Tuning a minibinder against uroporphyrinogen decarboxylase

The target is uroporphyrinogen decarboxylase (URO-D) from Sporobacter termitidis, possibly a single domain of it. The site includes a helix bearing Phe19 to Tyr32, the loop after it, and strands around Phe41 and Phe160.

Target sequence: MLEDQLEYEDEIAAVCDMFADQQIQALQYFQYAPLPVKRVFFPLHKGMDGFISPKQYEKLYWKPLKKVMLALIDMGVTPFIYTEGRYETRLEQLADVPKGKVLYHFETVDMKEAKRILGNVACISGNLPIALMEFGKKAQVVAYCKYLIDTCAPGGGYIFDFSGSLENTKQENLDAMFDTLDTYK

Starting binder, 91 residues: GSFFPQFIKIYPGANLIDEDVLNLPKTKMVPPPFLLFPMYIEVPDDLSDDELEKIKKSLKKLIKVAPENSRKVLKQVYRQLFGDDDEYEDD

Here is the predicted structure of the unmutated complex.
């Protein structure tokens, strides 16, 4: 969707809001089963950073998504939002959630900015690059691990994790990651 | 590629999400049917036989009374937990 071509923006927003209501209604009976479900995983959310404005993202994507997230939170369930791509211009919007009720995983964001903006409201996770594990040097892996720990671990609310699914890795890089996690801070 | 979080190390803190959410045992991802925002329901994979039997009975009852959209979600959860069992379709 090109930024200049949203001629029916209000109508699209209304349809997305209606579908969010349908999603909430589809899940309403789930809360009465004695399942110990505390978390729901939302995979691969693209923020379309650089393609649509923050106002368009808020209206067309964030508002309906937040409605579903708030309904889950009201049912005692934690939304876990697993993002893909750049999200820097979305971080301020992601912070507009109830404190302590949401978990975000990031692939390609500045984790210092994510921690600064989200660290008082949500748990954040990510973003050790999987390409670094497969193709990088041991020293690069160690340095990135230390960067994440130094940046994201203070104050807590951080889960150390890869930027995505680790399918291939040099064994020395995996060993170095675990050694760093065991010994650094 | 795969989208499974590994949760390699948890750093809890004062603004922490509820600890029982972070320390969930291994979970089974249960995809529901068509939804605006695709999602997976995380269900612990170490439930006792007694807990599973209670869940099975409850899901069968709810499937009978739930509206169509909710019934689809409940049937998907049932199938993923207990397999393709014709009993839930009749009950």
């Amino acid at each position: 969707m090109l930024e200049d071509q949203l001629e029916y923006e209000d109508e699209i927003a209304a349809v997305c809001d209606m579908f969010a209501d349908q999603q909430i209604q589809a899940l309403q009976y789930f809360q009465y089963a004695p399942l110990p479900v505390k978390r729901v995983f939302f995979p691969l959310h693209k923020g379309m950073d650089g393609f649509i404005s923050p106002k368009q993202y808020e209206k067309l994507y964030w508002k309906p998504l937040k409605k579903v997230m708030l309904a889950l939170i009201d049912m005692g369930v934690t939304p876990f939002i697993y993002t893909e791509g750049r999200y820097e211009t979305r971080l301020e919007q992601l912070a507009d959630v109830p404190k302590g009720k949401v978990l975000y995983h990031f692939e390609t964001v500045d984790m210092k900015e994510a921690k600064r903006i989200l660290g008082n409201v949500a748990c954040i996770s990510g973003n050790l690059p999987i390409a670094l594990m497969e193709f990088g040097k041991k020293a690069q892996v160690v340095a990135y691990c230390k960067y994440l720990i130094d940046t994201c671990a203070p104050g807590g609310g951080y889960i150390f994790d890869f930027s995505g699914s680790l399918e291939n890795t040099k064994q020395e890089n995996l060993d170095a990651m675990f050694d760093t996690l065991d010994t650094y801070k | 590629g795969s989208f499974f979080p590994q949760f390699i190390k948890i750093y809890p803190g004062a603004n922490l999400i509820d600890e029982d959410v972070l320390n969930l045992p291994k979970t089974k991802m249960v995809p529901p049917p068509f939804l605006l925002f695709p999602m997976y329901i995380e269900v612990p994979d170490d439930l006792s036989d007694d807990e599973l039997e209670k869940i099975k009975k409850s899901l069968k009852k709810l499937i009978k009374v739930a509206p169509e959209n909710s019934r689809k979600v409940l049937k998907q959860v049932y199938r993923q937990l207990f397999g393709d069992d014709d009993e839930y379709e009749d009950d």

All structures and all gains, losses and ties described here are computed, not measured. Each variant is made from and compared with the parent, the best design so far.

The first mutation is V73W, in the binder's second helix, where Val73 rests on target Ala26. Checked in silico, it looks like a wash, and the parent stays. Tryptophan also reaches target Leu27 and Phe30, so there seems to be room for bulk but no reward for it.

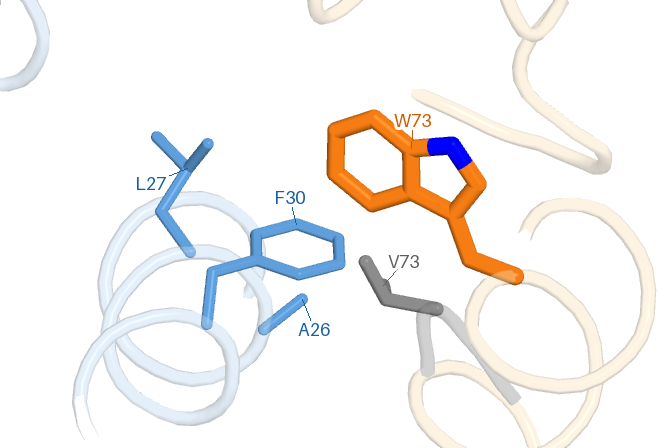
V73W beside target Ala26, Leu27 and Phe30, with the old side chain gray, the new one orange and target residues blue. The close-ups each come from a single predicted structure, whose polar contacts are dashed; the text follows the consensus of the predictions, so the two can differ.

L62Y replaces a leucine in the first helix that lies against target Tyr32 and Ala33. The binder's predicted hold is unchanged, and the mutation is set aside. Tyrosine meets target Tyr29 and Tyr32, plausibly exchanging one adequate nonpolar contact for another.

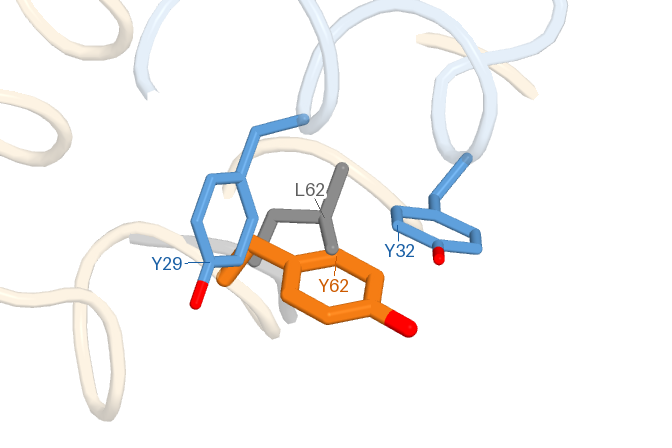
L62Y with target Tyr29 and Tyr32, the old binder superposed on the new pose.

I17V shortens a loop residue touching target Gly100, Lys101, Val102 and Cys123. It renders the modelled binder stickier, and this variant becomes the parent. Of those partners, valine keeps only Cys123. The smaller side chain may let the loop settle more easily, but the contacts do not explain the gain.

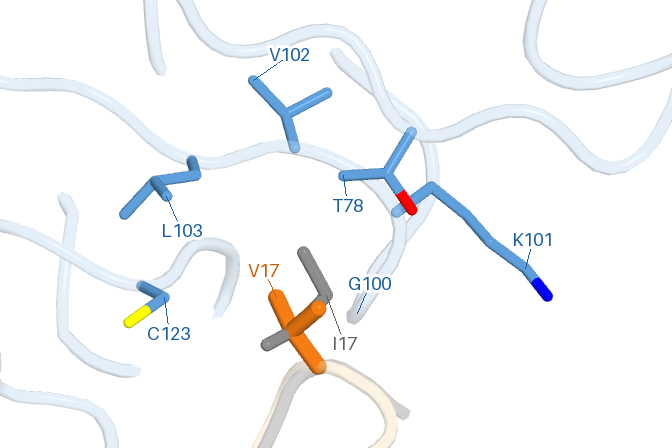
I17V among target Thr78, Gly100, Lys101, Val102, Leu103 and Cys123.

V77S alters a second-helix valine that leans on target Phe30. In silico this looks like a downgrade, so valine stays. Serine still touches the ring, but a small hydroxyl side chain probably covers it less well than branched hydrocarbon does.

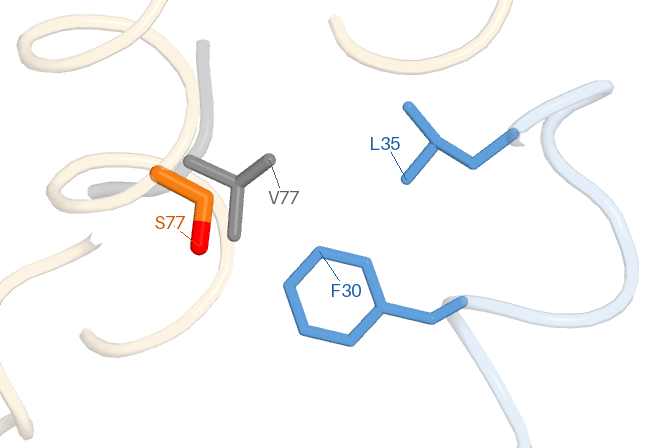
V77S near target Phe30 and Leu35.

P38V+P67F replaces two loop prolines: Pro38 grazes target Phe41 to Leu44, and Pro67 sits against target Tyr29. The predicted hold is far weaker, and the variant is dropped. No reliable bound arrangement emerges. Proline restricts the backbone, so either loop may have lost a useful shape.

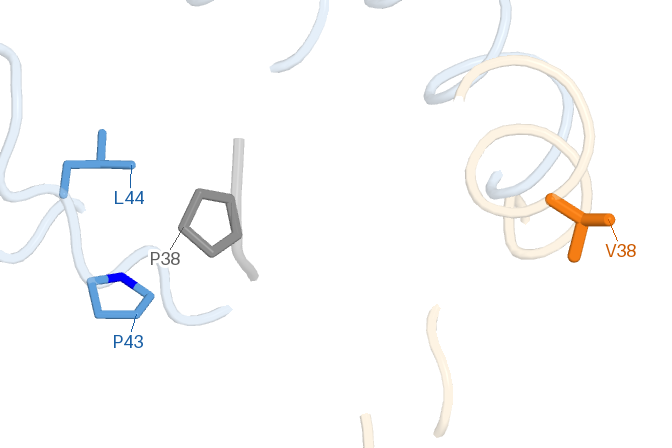
P38V near target Pro43 and Leu44, with the variant overlaid on the earlier design's pose.

In F37W+Y40M, the binder's Phe37 nestles among target Phe42, Tyr61, Pro64, Leu65 and Val68, while its Tyr40 pairs backbones with target Phe41 and touches Pro43. The pair leaves the modelled binder no more or less sticky and is not kept. Tryptophan occupies much the same pocket, losing target Phe42 and adding Ala20, while methionine preserves the tyrosine's contacts. Both sites appear to accept other large hydrophobic residues.

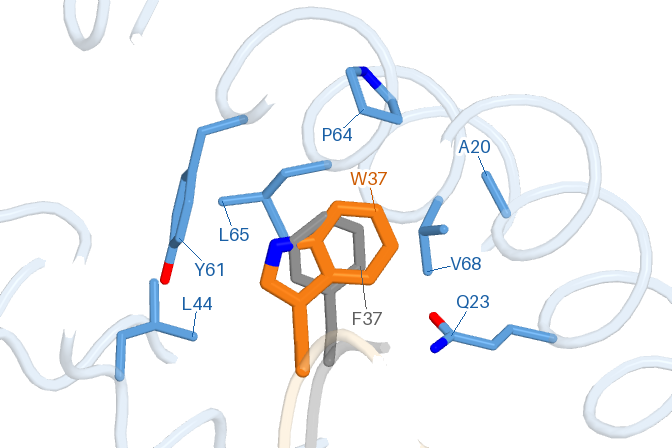
F37W among target Ala20, Gln23, Leu44, Tyr61, Pro64, Leu65 and Val68.

L62K returns to the binder leucine beside target Tyr32 and Ala33. The computed result is a downgrade, and leucine remains. Lysine hydrogen-bonds to the backbone of target Tyr32, but nearby binder residues lose contact with target Ala26, Tyr29 and Ala33. Since tyrosine is tolerated here, the likely problem is charge on a surface suited to nonpolar packing.

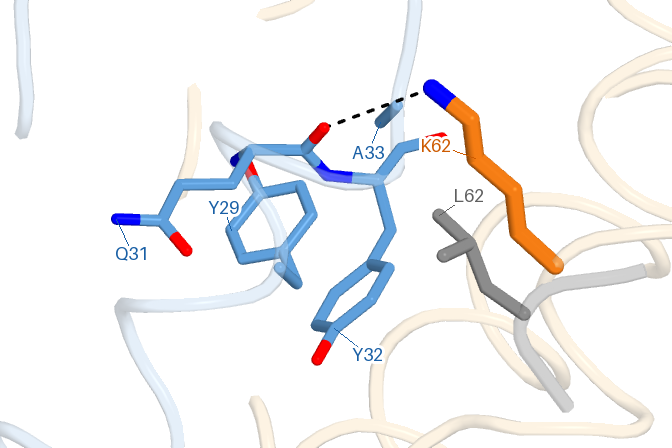
L62K beside target Tyr29, Gln31, Tyr32 and Ala33.

F34L+Y40I+I41Q changes the binder's Phe34, which has no steady partner, Tyr40, which lies along target Phe41, and Ile41, which touches target Phe30 and Val37. The hold is predicted to be far weaker, so the parent stands. The model cannot place this variant with confidence. Putting a polar glutamine into a hydrophobic patch is a plausible cause, though the mutations are not separated.

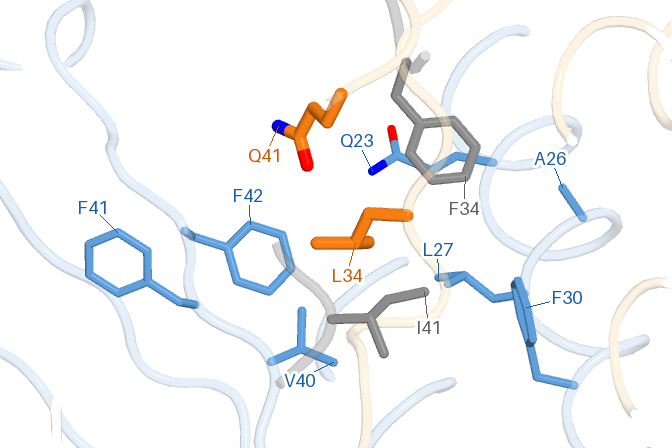
I41Q and F34L near target Gln23, Ala26, Leu27, Phe30 and Val40 to Phe42, with the variant overlaid on the earlier design's pose.

K9R+P44L involves two binder strands. Lys9 pairs with target Phe160 and contacts Leu181, and Pro44 rests on target Pro36. The modelled binder becomes far less sticky, and both mutations are discarded. With no trustworthy pose to inspect, the cause is open, although losing proline is the greater chemical change.

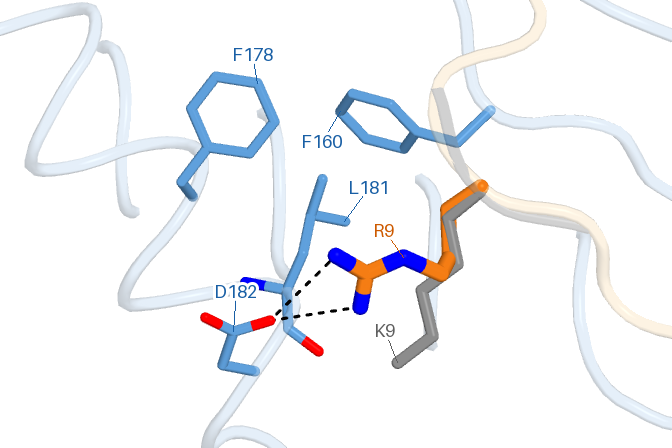
K9R near target Phe160, Phe178, Leu181 and Asp182.

I8M changes a first-strand residue that pairs with target Phe160 and also touches Asp161, Phe162 and Met177. Checked in silico, it comes out even, so isoleucine stays. Methionine keeps these contacts and extends to target Phe178, suggesting that either hydrophobic shape serves.

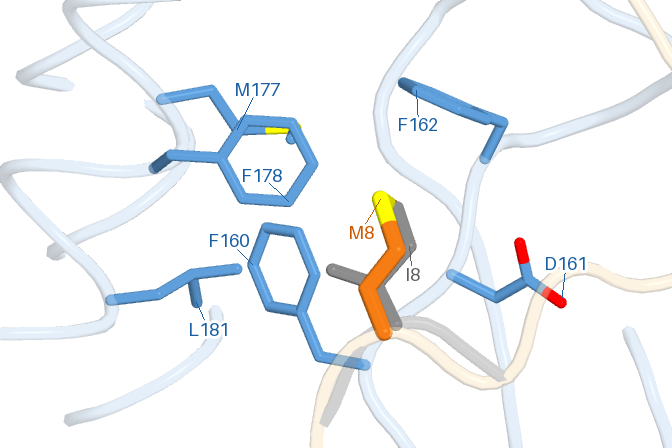
I8M among target Phe160, Asp161, Phe162, Met177, Phe178 and Leu181.

I8K+L81R puts positive charges at that same position and at the binder's Leu81, which only brushes target Leu35. The predicted hold is weaker, and the parent is retained. Lys8 forms a salt bridge with target Asp161 but gives up the backbone pairing and hydrophobic packing, while Arg81 finds no steady partner. The salt bridge probably cannot repay those losses, though the arginine may contribute too.

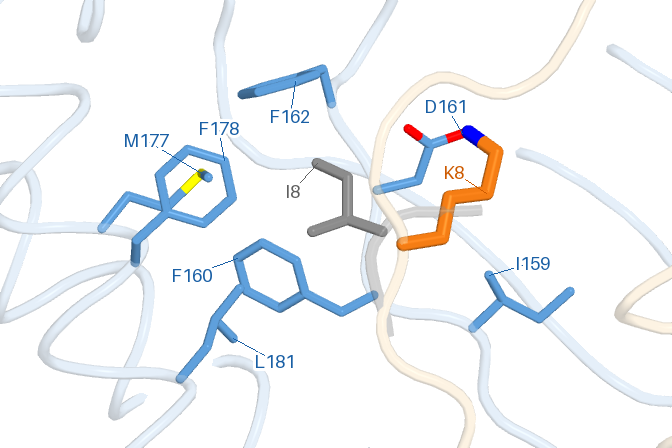
I8K near target Ile159 to Phe162, Met177, Phe178 and Leu181.

In L35P+E42D, the binder's Leu35 has no steady contact in the parent, while its Glu42 makes backbone bonds and a salt bridge with target Arg39 and touches Phe41. The pair makes the modelled binder stickier and is carried forward. Pro35 now meets target Phe19, aspartate preserves the glutamate's interactions, and binder Asn15 engages target Gly119, Val121 and Ala122. A stiffer, better-seated loop could explain the gain, but neither mutation is tested alone.

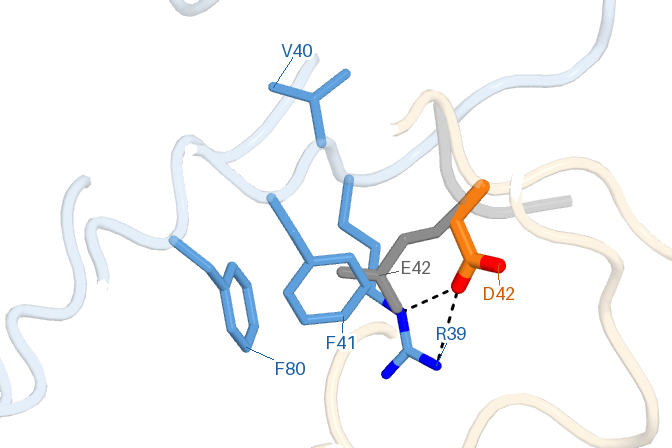
E42D with target Arg39, Val40, Phe41 and Phe80.

I55Q+L74Q changes both binder helices, where Ile55 touches target Leu35 and Leu74 touches target Tyr29 and Phe30. In silico this looks like a large downgrade, and it is rejected. Gln55 hydrogen-bonds to the backbone of target Pro34, but Gln74 loses Phe30, and binder Leu47 leaves target Pro36. Polar amides seem poorly matched to this greasy surface.

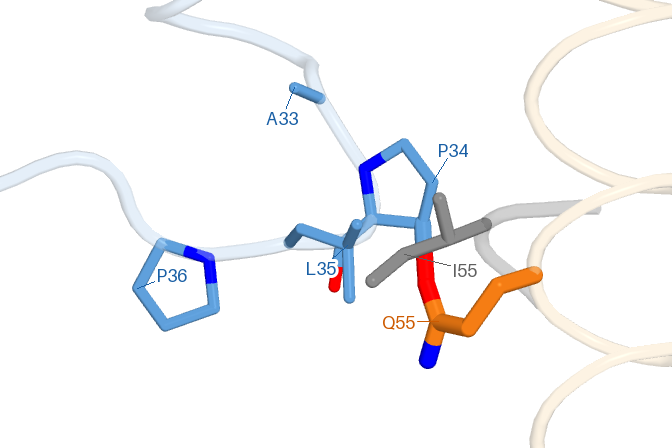
I55Q beside target Ala33, Pro34, Leu35 and Pro36.

L24Q+P32L+D86G alters the binder's Leu24, which lies against target Lys38 and Arg39, along with Pro32 and Asp86, which lack steady contacts. The predicted hold is stronger, making this the new parent. Gln24 keeps Arg39, Leu32 skims target Leu27, and Gly86 remains unengaged, while binder Leu22 gains a backbone hydrogen bond to Arg39. Glutamine may suit these charged neighbors better than leucine, but the credit cannot be divided.

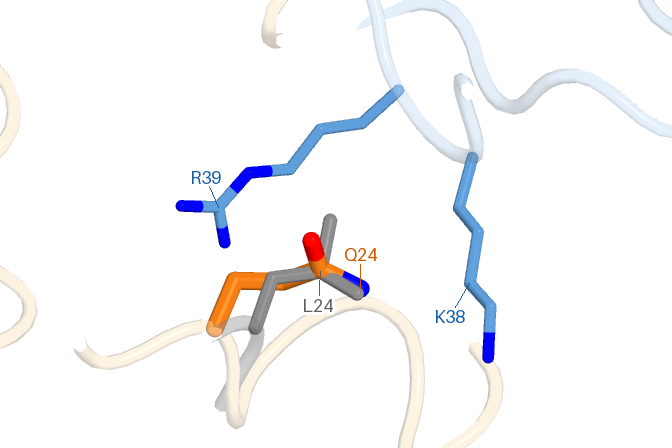
L24Q beside target Lys38 and Arg39.

I41L changes a binder strand residue that now touches target Val40. Predicted stickiness is about the same, so isoleucine is kept. Leucine contacts target Phe30 instead, apparently an even trade within one hydrophobic patch.

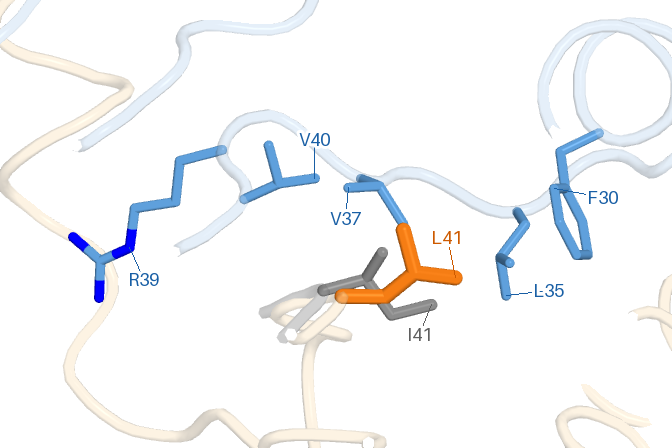
I41L among target Phe30, Leu35, Val37, Arg39 and Val40.

F3L+P35I+F37L changes three binder loop residues. Phe3 touches target Phe41, Pro43 and Tyr82, Pro35 touches target Phe19, and Phe37 fills the pocket around target Leu65. The computed outcome is a wash, and the parent stays. Leu3 loses the phenylalanine's partners, Ile35 keeps Phe19, and Leu37 retains Tyr61, Leu65 and Val68. None of the three original rings seems essential, unless opposing effects cancel.

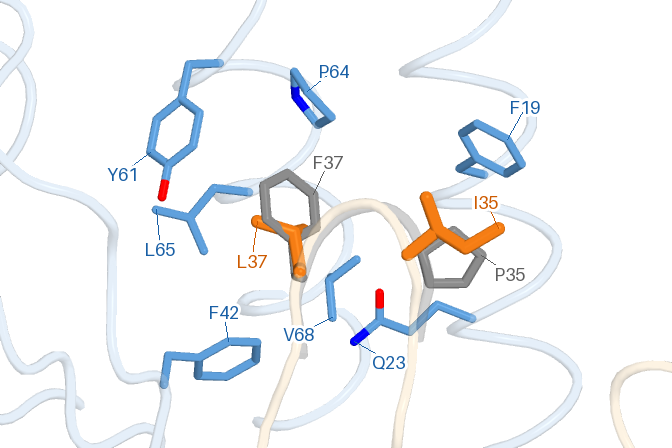
F37L and P35I among target Phe19, Gln23, Phe42, Tyr61, Pro64, Leu65 and Val68.

In L22I+L62N, the binder's Leu22 bonds to target Arg39 through its backbone and touches Phe80 and Ile159, while its Leu62 lies on target Tyr29 and Tyr32. The hold is predicted to weaken, and neither mutation is kept. Ile22 loses Phe80, and Asn62 loses Tyr29 while hydrogen-bonding to the Tyr32 backbone. This echoes the lysine result at position 62, although the isoleucine may share responsibility.

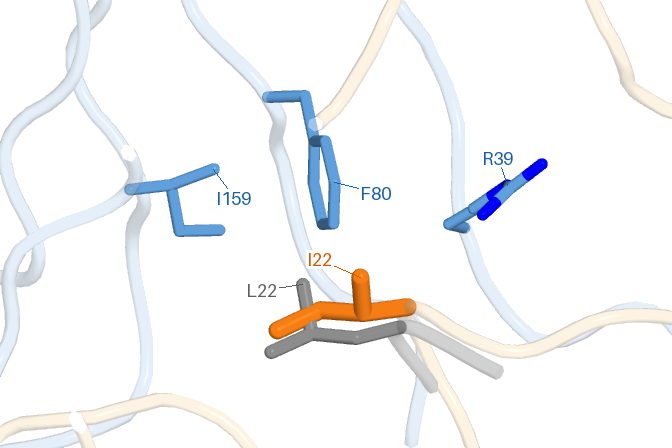
L22I with target Arg39, Phe80 and Ile159.

The best design overall carries I17V+L24Q+P32L+L35P+E42D+D86G. It is predicted to bind far better than the starting design, with a confidently modelled interface.

Final binder: GSFFPQFIKIYPGANLVDEDVLNQPKTKMVPLPFPLFPMYIDVPDDLSDDELEKIKKSLKKLIKVAPENSRKVLKQVYRQLFGDDGEYEDD

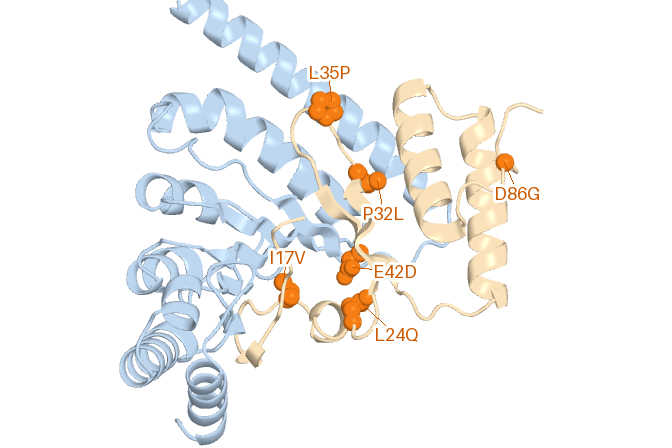
The final complex, with the target pale blue, the binder pale orange and side chains that differ from the start as orange spheres.

The predictions favor a binder that pairs backbones with two target strands, using positions 8 to 11 along target Gly157 to Phe160, and positions 40 and 42 along target Arg39 to Phe41. They favor hydrophobic side chains at binder positions 8, 37, 40 and 41, with some freedom of shape, and at 55, 62, 74 and 77, which cover target Tyr29 to Leu35. Near target Arg39, the best design has an acid at 42 and glutamine at 24, while valine is preferred to isoleucine at 17.

The predictions argue against trading hydrophobic packing for polar or charged side chains, even when a new hydrogen bond or salt bridge forms. Extra bulk at 62 or 73 brings no expected gain. Binder prolines 38, 44 and 67 are safest left alone, though the evidence there comes only from combined mutations.